Researcher: The starting design is an 89-residue minibinder: GGLSLDEILEKLKKDYDKDFLEAFDKQFKKHDLSNYKLSKKQEKLFEEMAKLFYNWYKNMEEELQYEYDFDLDEEVEEFLEDFFERINQ

Its target is uroporphyrinogen-III C-methyltransferase from Methanobacterium ivanovii: VVYLVGAGPGDPELITLKAVNVLKKADVVLYDKPANEEILKYAEGAKLIYVGKQAGHHYKSQNEINTLLVEEAKENDLVVRLKGGDPFVFGRGGEEILALVEEGIDFELVPGVTSAIGVPTTIGLPVTHRGVATSFTVVTGHEDPTKCKKQVGWDFKADTIVILMGIGNLAENTAEIMKHKDPETPVCVIENGTMEGQRIITGTLENIAGKDIKPPALVVLEMLSMFLKK

Modelled complex:
Amino acid sequence: VVYLVGAGPGDPELITLKAVNVLKKADVVLYDKPANEEILKYAEGAKLIYVGKQAGHHYKSQNEINTLLVEEAKENDLVVRLKGGDPFVFGRGGEEILALVEEGIDFELVPGVTSAIGVPTTIGLPVTHRGVATSFTVVTGHEDPTKCKKQVGWDFKADTIVILMGIGNLAENTAEIMKHKDPETPVCVIENGTMEGQRIITGTLENIAGKDIKPPALVVLEMLSMFLKK
Amino acid sequence: GGLSLDEILEKLKKDYDKDFLEAFDKQFKKHDLSNYKLSKKQEKLFEEMAKLFYNWYKNMEEELQYEYDFDLDEEVEEFLEDFFERINQ
Repeated sequence: VVYLVGAGPGDPELITLKAVNVLKKADVVLYDKPANEEILKYAEGAKLIYVGKQAGHHYKSQNEINTLLVEEAKENDLVVRLKGGDPFVFGRGGEEILALVEEGIDFELVPGVTSAIGVPTTIGLPVTHRGVATSFTVVTGHEDPTKCKKQVGWDFKADTIVILMGIGNLAENTAEIMKHKDPETPVCVIENGTMEGQRIITGTLENIAGKDIKPPALVVLEMLSMFLKK
Repeated sequence: GGLSLDEILEKLKKDYDKDFLEAFDKQFKKHDLSNYKLSKKQEKLFEEMAKLFYNWYKNMEEELQYEYDFDLDEEVEEFLEDFFERINQ
């Protein structure tokens, strides 16, 4: 059986009890983020397979990861696929499940705390607030500039907008957003959310791209600035 | 006349890292594009698009967030689809 397990937003203490219990029973763990290493201590007896990106080394494609999952599941009783955040929030968990179904392999899912919720919560920033922000949306901000068709529409209707992967294109993204929103719209950027080195940068759509920001970072638009702590 | 896709990639090989080049080679073979000939205008477009795409890819490496998954082979496949859409218009 394969467990697709969400590891949470970075802080090892934000892992679920179910994830810990499954990791303790794992024969094999496939993981793709270096930050997962503290969590992997729960899987003491398991074979650990890193499938993520590392500078100067070969990446495994999603297809190669799927093949490896299938291969390990055929030889082991309990295989964990450990994914950052939640498996279904930009984690491609649905595609991994389809590969397992195609091969007739049993699977289970363990939800995790997505950074889109975990990071704002950790810094005291609500993504919704009665009477003020009744919806939020989560998008990615790292759109390939060579694409003929834009994948993300920048005319958001939600009250709070959370942008993952938004720093490399921040200037371009904010320029597009300002076509629809006031330049003085509040923006919050959280570097290394939930983790050591967490840093909060605030500004507006007009000026946030000019600030000194280091990835990885989460971007929150139309933030409820009244809730930010010093 | 113009260069094939393989010849263009070879021309550019020292400008791009190994994983990037391998991803293109995989897609060229998968789709039988290795020997596809481009006009000089199409070569220039490919090189301009590849440079933007590579810069985007390298920035992605710095931005990989905890839960976000990235598949270079798929991104290259989409890049090629967009390229061919542009040259066939």

How does it sit?

Modeller: Every structure and binding effect here is inferred by computation, not observed. The binder's third and fourth helices flank the target's His142 to Cys148 loop. The loop joining those helices reaches toward target Lys33, Phe90 and Ser115. Each round is compared with the reference, the best design so far.

Researcher: The first round changes tyrosine 57 to serine and glutamate 74 to glutamine. Tyr57 grazes target Lys53, and Glu74 pairs with target Arg92. Does this make a better binder?

Modeller: No, it's predicted to be no different. Ser57 loses contact, and Gln74 hydrogen-bonds to Arg92. Easing repulsion from target Glu95 may offset the lost salt bridge.

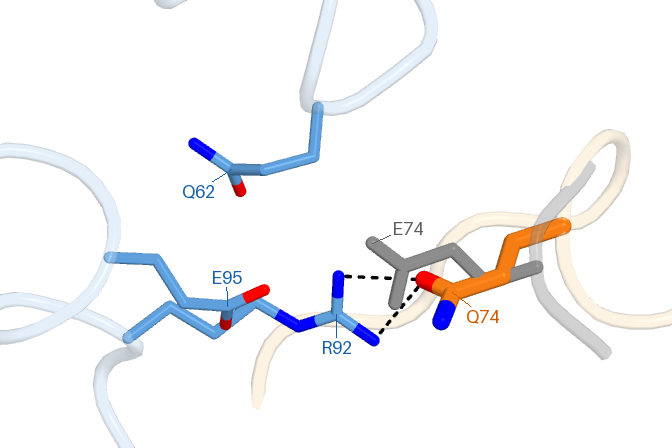
Glutamate 74 to glutamine, with the old side chain gray, the new one orange, and target Arg92 and Glu95 blue. Each close-up shows one of several predicted models, with close polar atoms joined by dashes; the text goes by what most predictions agree on, which may be fewer bonds.

Researcher: Next come glutamate 43 to glutamine, asparagine 59 to glutamine and glutamine 65 to proline. Glu43 has no steady partner, Asn59 brushes target His142, and Gln65 meets target Leu164, Met165 and Ala217. Is this variant stronger?

Modeller: No, it's expected to bind about as well. Gln59 hydrogen-bonds to His142, perhaps compensating for Pro65 keeping only Met165.

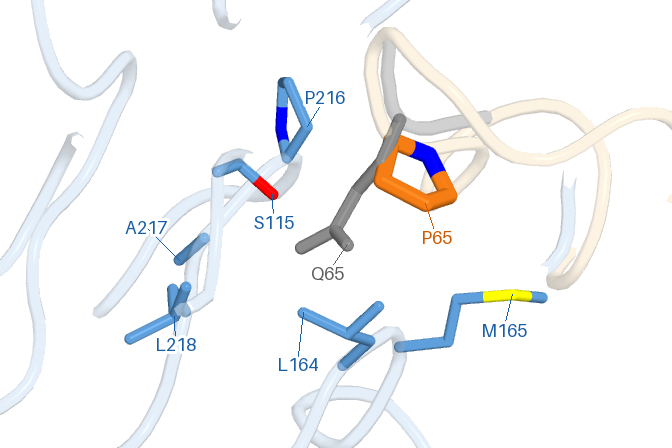
Glutamine 65 to proline, near target Leu164, Met165 and Ala217.

Researcher: Take phenylalanine 53 to asparagine, glutamate 63 to tryptophan and aspartate 69 to arginine. Phe53 touches target Asp144, Glu63 hydrogen-bonds to the target backbone at Ile167 and Gly168, and Asp69 pairs with target Lys33, Arg81 and Lys83. Does this sacrifice strength?

Modeller: Yes, predicted strength is sacrificed, and the binder can't be placed reliably. Tryptophan's bulk or arginine's reversed charge could be responsible.

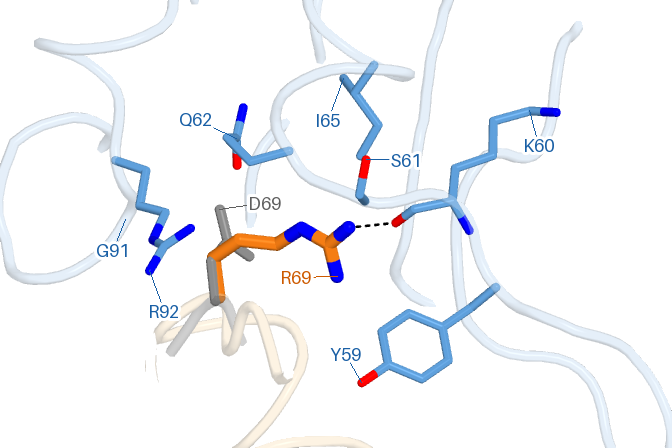
Aspartate 69 to arginine, near target Gln62, Gly91 and Arg92.

Researcher: What about phenylalanine 53 to histidine, glutamate 62 to lysine and aspartate 69 to serine? Phe53 and Asp69 sit as before, and Glu62 skims target Pro215 and Pro216. Is the binder better?

Modeller: Yes, slightly, by prediction, and it becomes the reference. His53 hydrogen-bonds to target Asp144. Ser69 gives up the salt bridges but bonds to target Gly91's backbone and escapes repulsion from target Asp32 and Glu96. Either could help, while Lys62 stays peripheral.

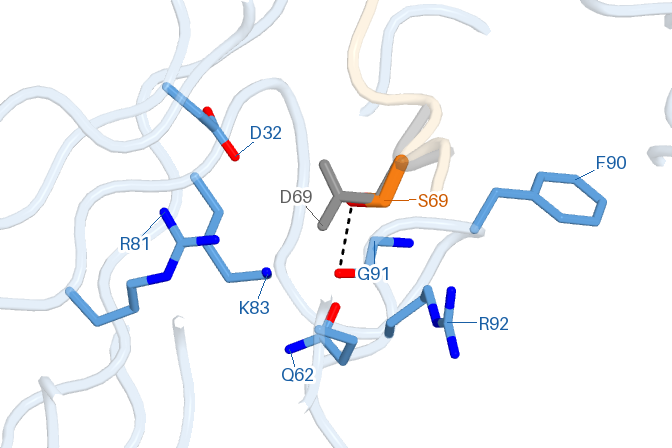
Aspartate 69 to serine, near target Asp32, Phe90 and Gly91.

Researcher: Now methionine 49 to alanine, histidine 53 to asparagine and leucine 64 to glutamate. The old residues contact target Thr146, Asp144 and Lys33, respectively. Is this variant stronger?

Modeller: No, modelled binding is similar. Asn53 hydrogen-bonds to both Asp144 and Thr146, possibly balancing the faded contacts of Ala49 and Glu64.

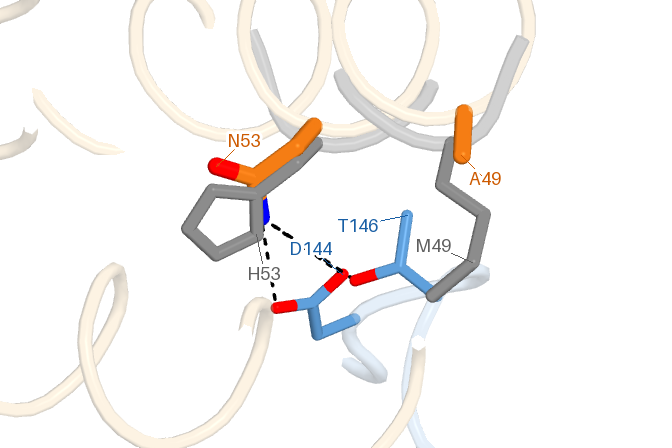
Histidine 53 to asparagine and methionine 49 to alanine, beside target Asp144 and Thr146.

Researcher: Do leucine 52 to tryptophan and tryptophan 56 to methionine sacrifice strength? Leu52 grazes target Pro145 and Thr146, while Trp56 lies along target His142 to Pro145.

Modeller: No, predicted strength is preserved. Trp52 reaches target Asp144 and Met56 keeps His142, so they may share the old ring's job.

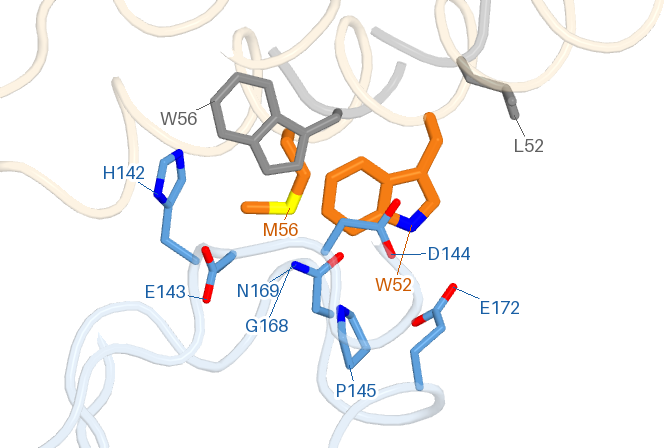
Tryptophan 56 to methionine and leucine 52 to tryptophan, near target His142, Asp144 and Asn169.

Researcher: Consider glutamate 63 to methionine and serine 69 to methionine. Both old residues bond to target backbone, around Ile167 and Gly91 respectively. Does this make a better binder?

Modeller: No, a worse one is predicted, with no dependable placement. Methionine probably can't replace those polar side chains, though neither mutation is isolated.

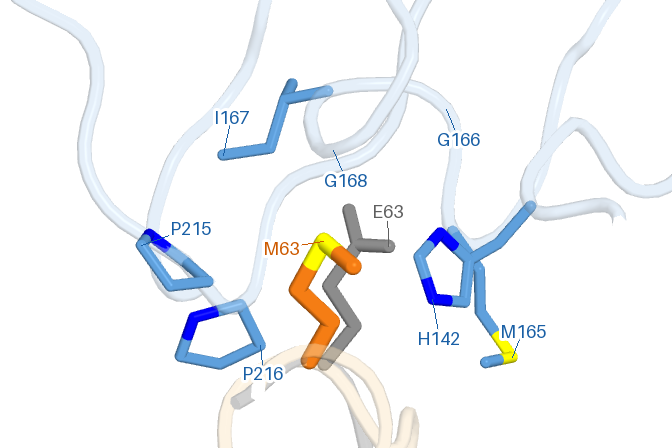
Glutamate 63 to methionine, near target Ile167 and Gly168.

Researcher: Next are lysine 26 to tyrosine, tyrosine 57 to methionine and tyrosine 68 to phenylalanine. Lys26 pairs with target Glu64, Tyr57 brushes target Tyr59, and Tyr68 hydrogen-bonds to target His142. Is this variant stronger?

Modeller: No, it's computed to be weaker. Phe68 still nestles against target Phe90 and Met165 but lacks the hydroxyl for His142, and the other two make no lasting contact. The lost hydrogen bond and salt bridge may both matter.

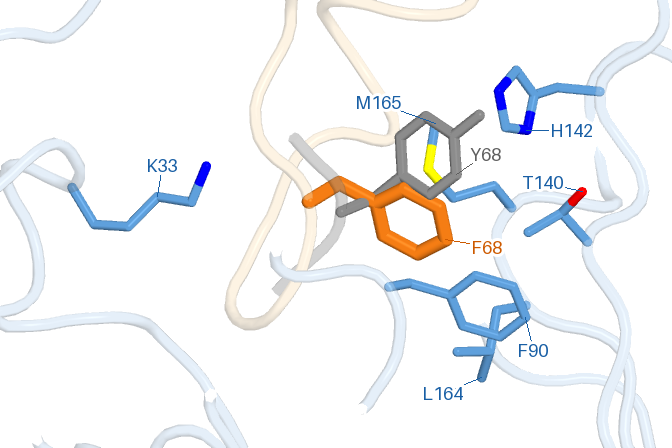
Tyrosine 68 to phenylalanine, among target Phe90, His142 and Met165.

Researcher: Do aspartate 19 to methionine, lysine 26 to asparagine and glutamate 63 to leucine sacrifice strength? Asp19 skims the target loop around His58, Lys26 has its salt bridge, and Glu63 its bonds to target backbone.

Modeller: Yes, modelled strength drops. Met19 settles against that loop and Leu63 against target Met165, but the bridge and those bonds disappear. Added packing seems a poor substitute.

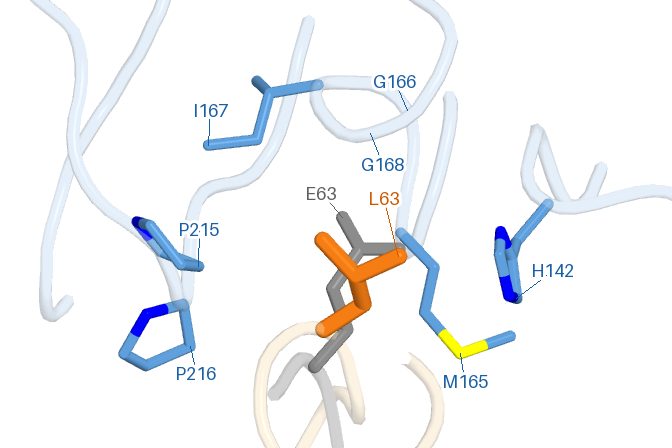
Glutamate 63 to leucine, near target Met165, Gly168 and Pro215.

Researcher: How about glutamate 61 to isoleucine and lysine 62 to glutamate? Glu61 pairs with target Lys53 and hydrogen-bonds to target Tyr59; Lys62 hardly reaches target Pro215. Is the binder better?

Modeller: No, it's predicted to be far worse, and its position is uncertain. The starting design accommodates Glu62, so losing Glu61's polar contacts is the likelier cause.

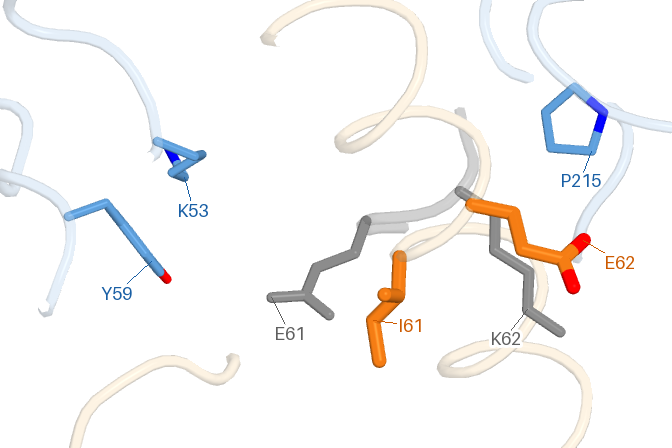
Glutamate 61 to isoleucine and lysine 62 to glutamate, with target Lys53, Tyr59 and Pro215.

Researcher: Now asparagine 59 to glutamine, leucine 64 to alanine and aspartate 82 to serine. Asn59 lacks a steady partner, Leu64's backbone bonds to target Lys33, and Asp82 grazes target Thr146 to Cys148. Is this variant stronger?

Modeller: Yes, stronger in prediction, making it the reference. Gln59 touches target Gly168, Ala64 adds target Met165, and Ser82 hydrogen-bonds to Cys148's backbone. The smaller residues may fit more closely, but the credit can't be divided.

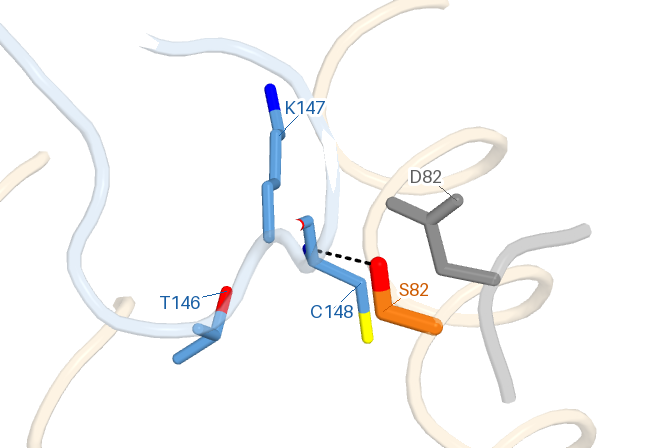
Aspartate 82 to serine, beside target Thr146, Lys147 and Cys148.

Researcher: Do alanine 64 to tyrosine and glutamate 75 to tryptophan sacrifice strength? Ala64 rests on target Met165, and Glu75 pairs with target Lys147.

Modeller: No, expected strength holds. Tyr64 trades Met165 for packing against target Lys33. Trp75 loses the salt bridge but also repulsion from target Asp144, which may even out.

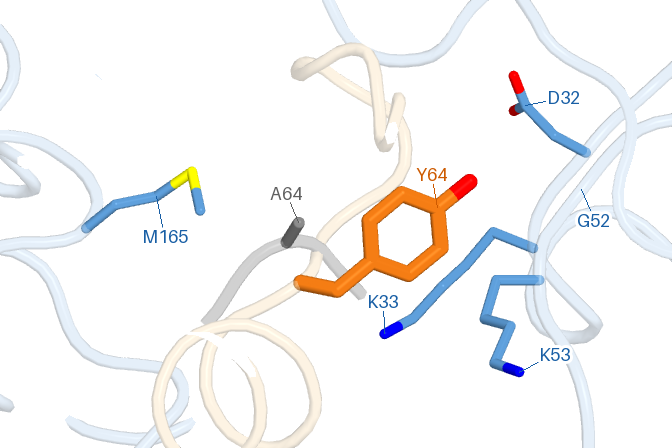
Alanine 64 to tyrosine, near target Lys33 and Met165.

Researcher: Take asparagine 55 to lysine and glutamate 85 to isoleucine. Only Glu85 steadily touches the target, at Cys148. Does this make a better binder?

Modeller: Yes, a slightly better one is predicted, and it becomes the reference. Lys55 finds no partner, while Ile85 stays on Cys148, whose fairly nonpolar side chain may suit isoleucine.

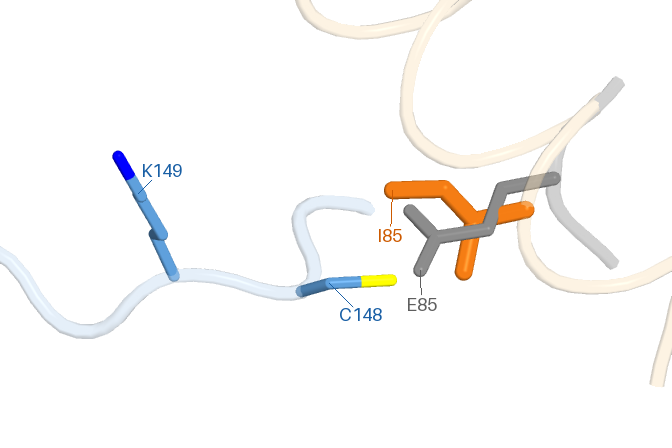
Glutamate 85 to isoleucine, beside target Cys148 and Lys149.

Researcher: Next, tyrosine 66 to histidine and aspartate 73 to lysine. Tyr66 touches target Ala35, Met195 and Pro216; Asp73 meets target Tyr59 and Ser61. Is this variant stronger?

Modeller: No, it's modelled to bind about as well. His66 bonds to the target backbone from Gly8 to Gly10. Lys73 pairs with target Glu64 as binder Lys26 lets go, so contacts seem merely exchanged.

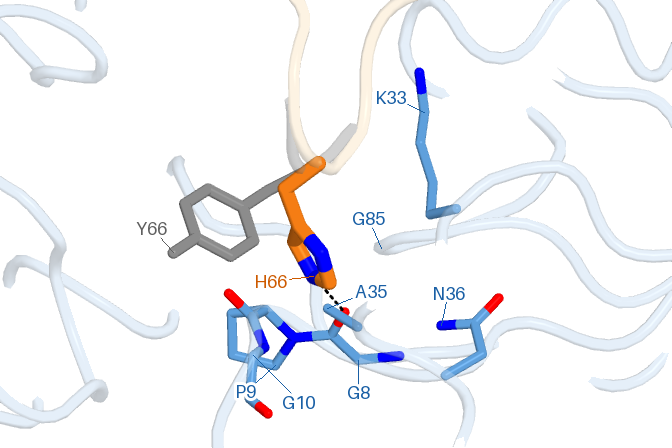
Tyrosine 66 to histidine, near target Gly8, Pro9 and Gly10.

Researcher: Do glycine 2 to aspartate and lysine 51 to proline sacrifice strength? Neither old residue steadily contacts the target.

Modeller: No, predicted strength improves slightly, giving a new reference. Neither new residue engages the target, and small shifts elsewhere don't clearly explain the gain.

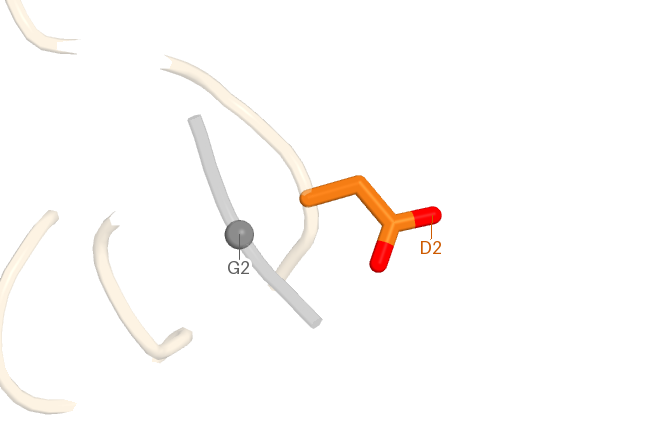
Glycine 2 to aspartate, with no target residue close enough to draw.

Researcher: Consider tryptophan 56 to asparagine, lysine 62 to tyrosine and glutamate 67 to arginine. Trp56 lines target His142 to Pro145, Lys62 touches target Pro215, and Glu67 hydrogen-bonds to target Thr114 and Ser115. Is the binder better?

Modeller: No, far worse by prediction, with no trustworthy bound arrangement. Arginine can't accept hydrogen bonds as glutamate does, and asparagine covers less surface than tryptophan, so both may contribute.

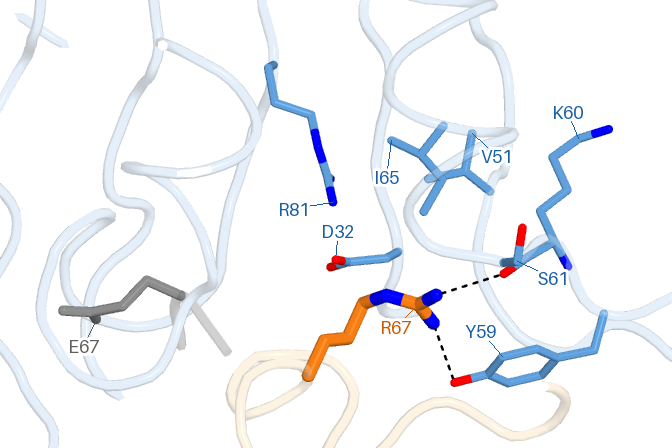
Glutamate 67 to arginine, with the old binder laid onto the new pose, near target Asp32, Tyr59 and Arg81.

Researcher: Which design is best overall?

Modeller: The reference carrying Asp2, Pro51, His53, Lys55, Gln59, Lys62, Ala64, Ser69, Ser82 and Ile85. It is predicted to bind far better than the start, with moderate confidence in its interface: GDLSLDEILEKLKKDYDKDFLEAFDKQFKKHDLSNYKLSKKQEKLFEEMAPLHYKWYKQMEKEAQYEYSFDLDEEVEEFLESFFIRINQ

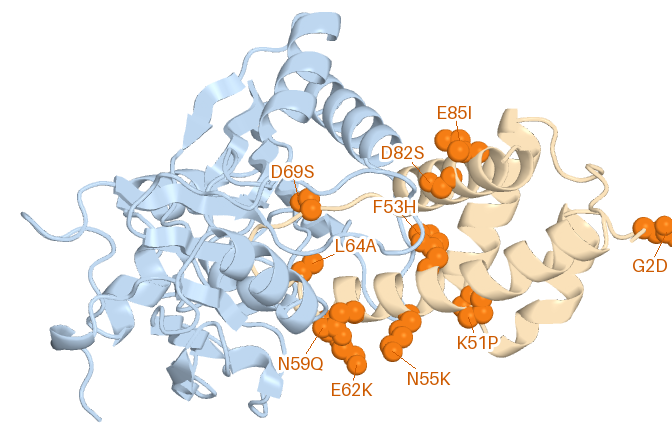
The final complex, with the target pale blue, the binder pale orange and the mutated side chains as orange spheres.

Researcher: What does this target want from a binder?

Modeller: The predictions favor hydrogen-bond acceptors at binder positions 63 and 67: glutamates facing the target's Gly166 to Gly168 backbone and its Thr114 and Ser115. They favor Tyr68, with its ring against target Phe90 and hydroxyl toward target His142, and a small polar residue at 69. Along the target's His142 to Cys148 loop, they favor bulk around binder position 56, hydrogen bonding at 53 and 82, and perhaps a nonpolar side chain at 85. Binder glutamates pair with target Arg92 and Lys147, though those at 74 and 75 appear replaceable.

They disfavor hydrophobic replacements for binder Glu61 or Glu63, arginine at 67, long side chains at 69, and possibly losing Lys26. Because the mutations come in groups, each preference remains an inference.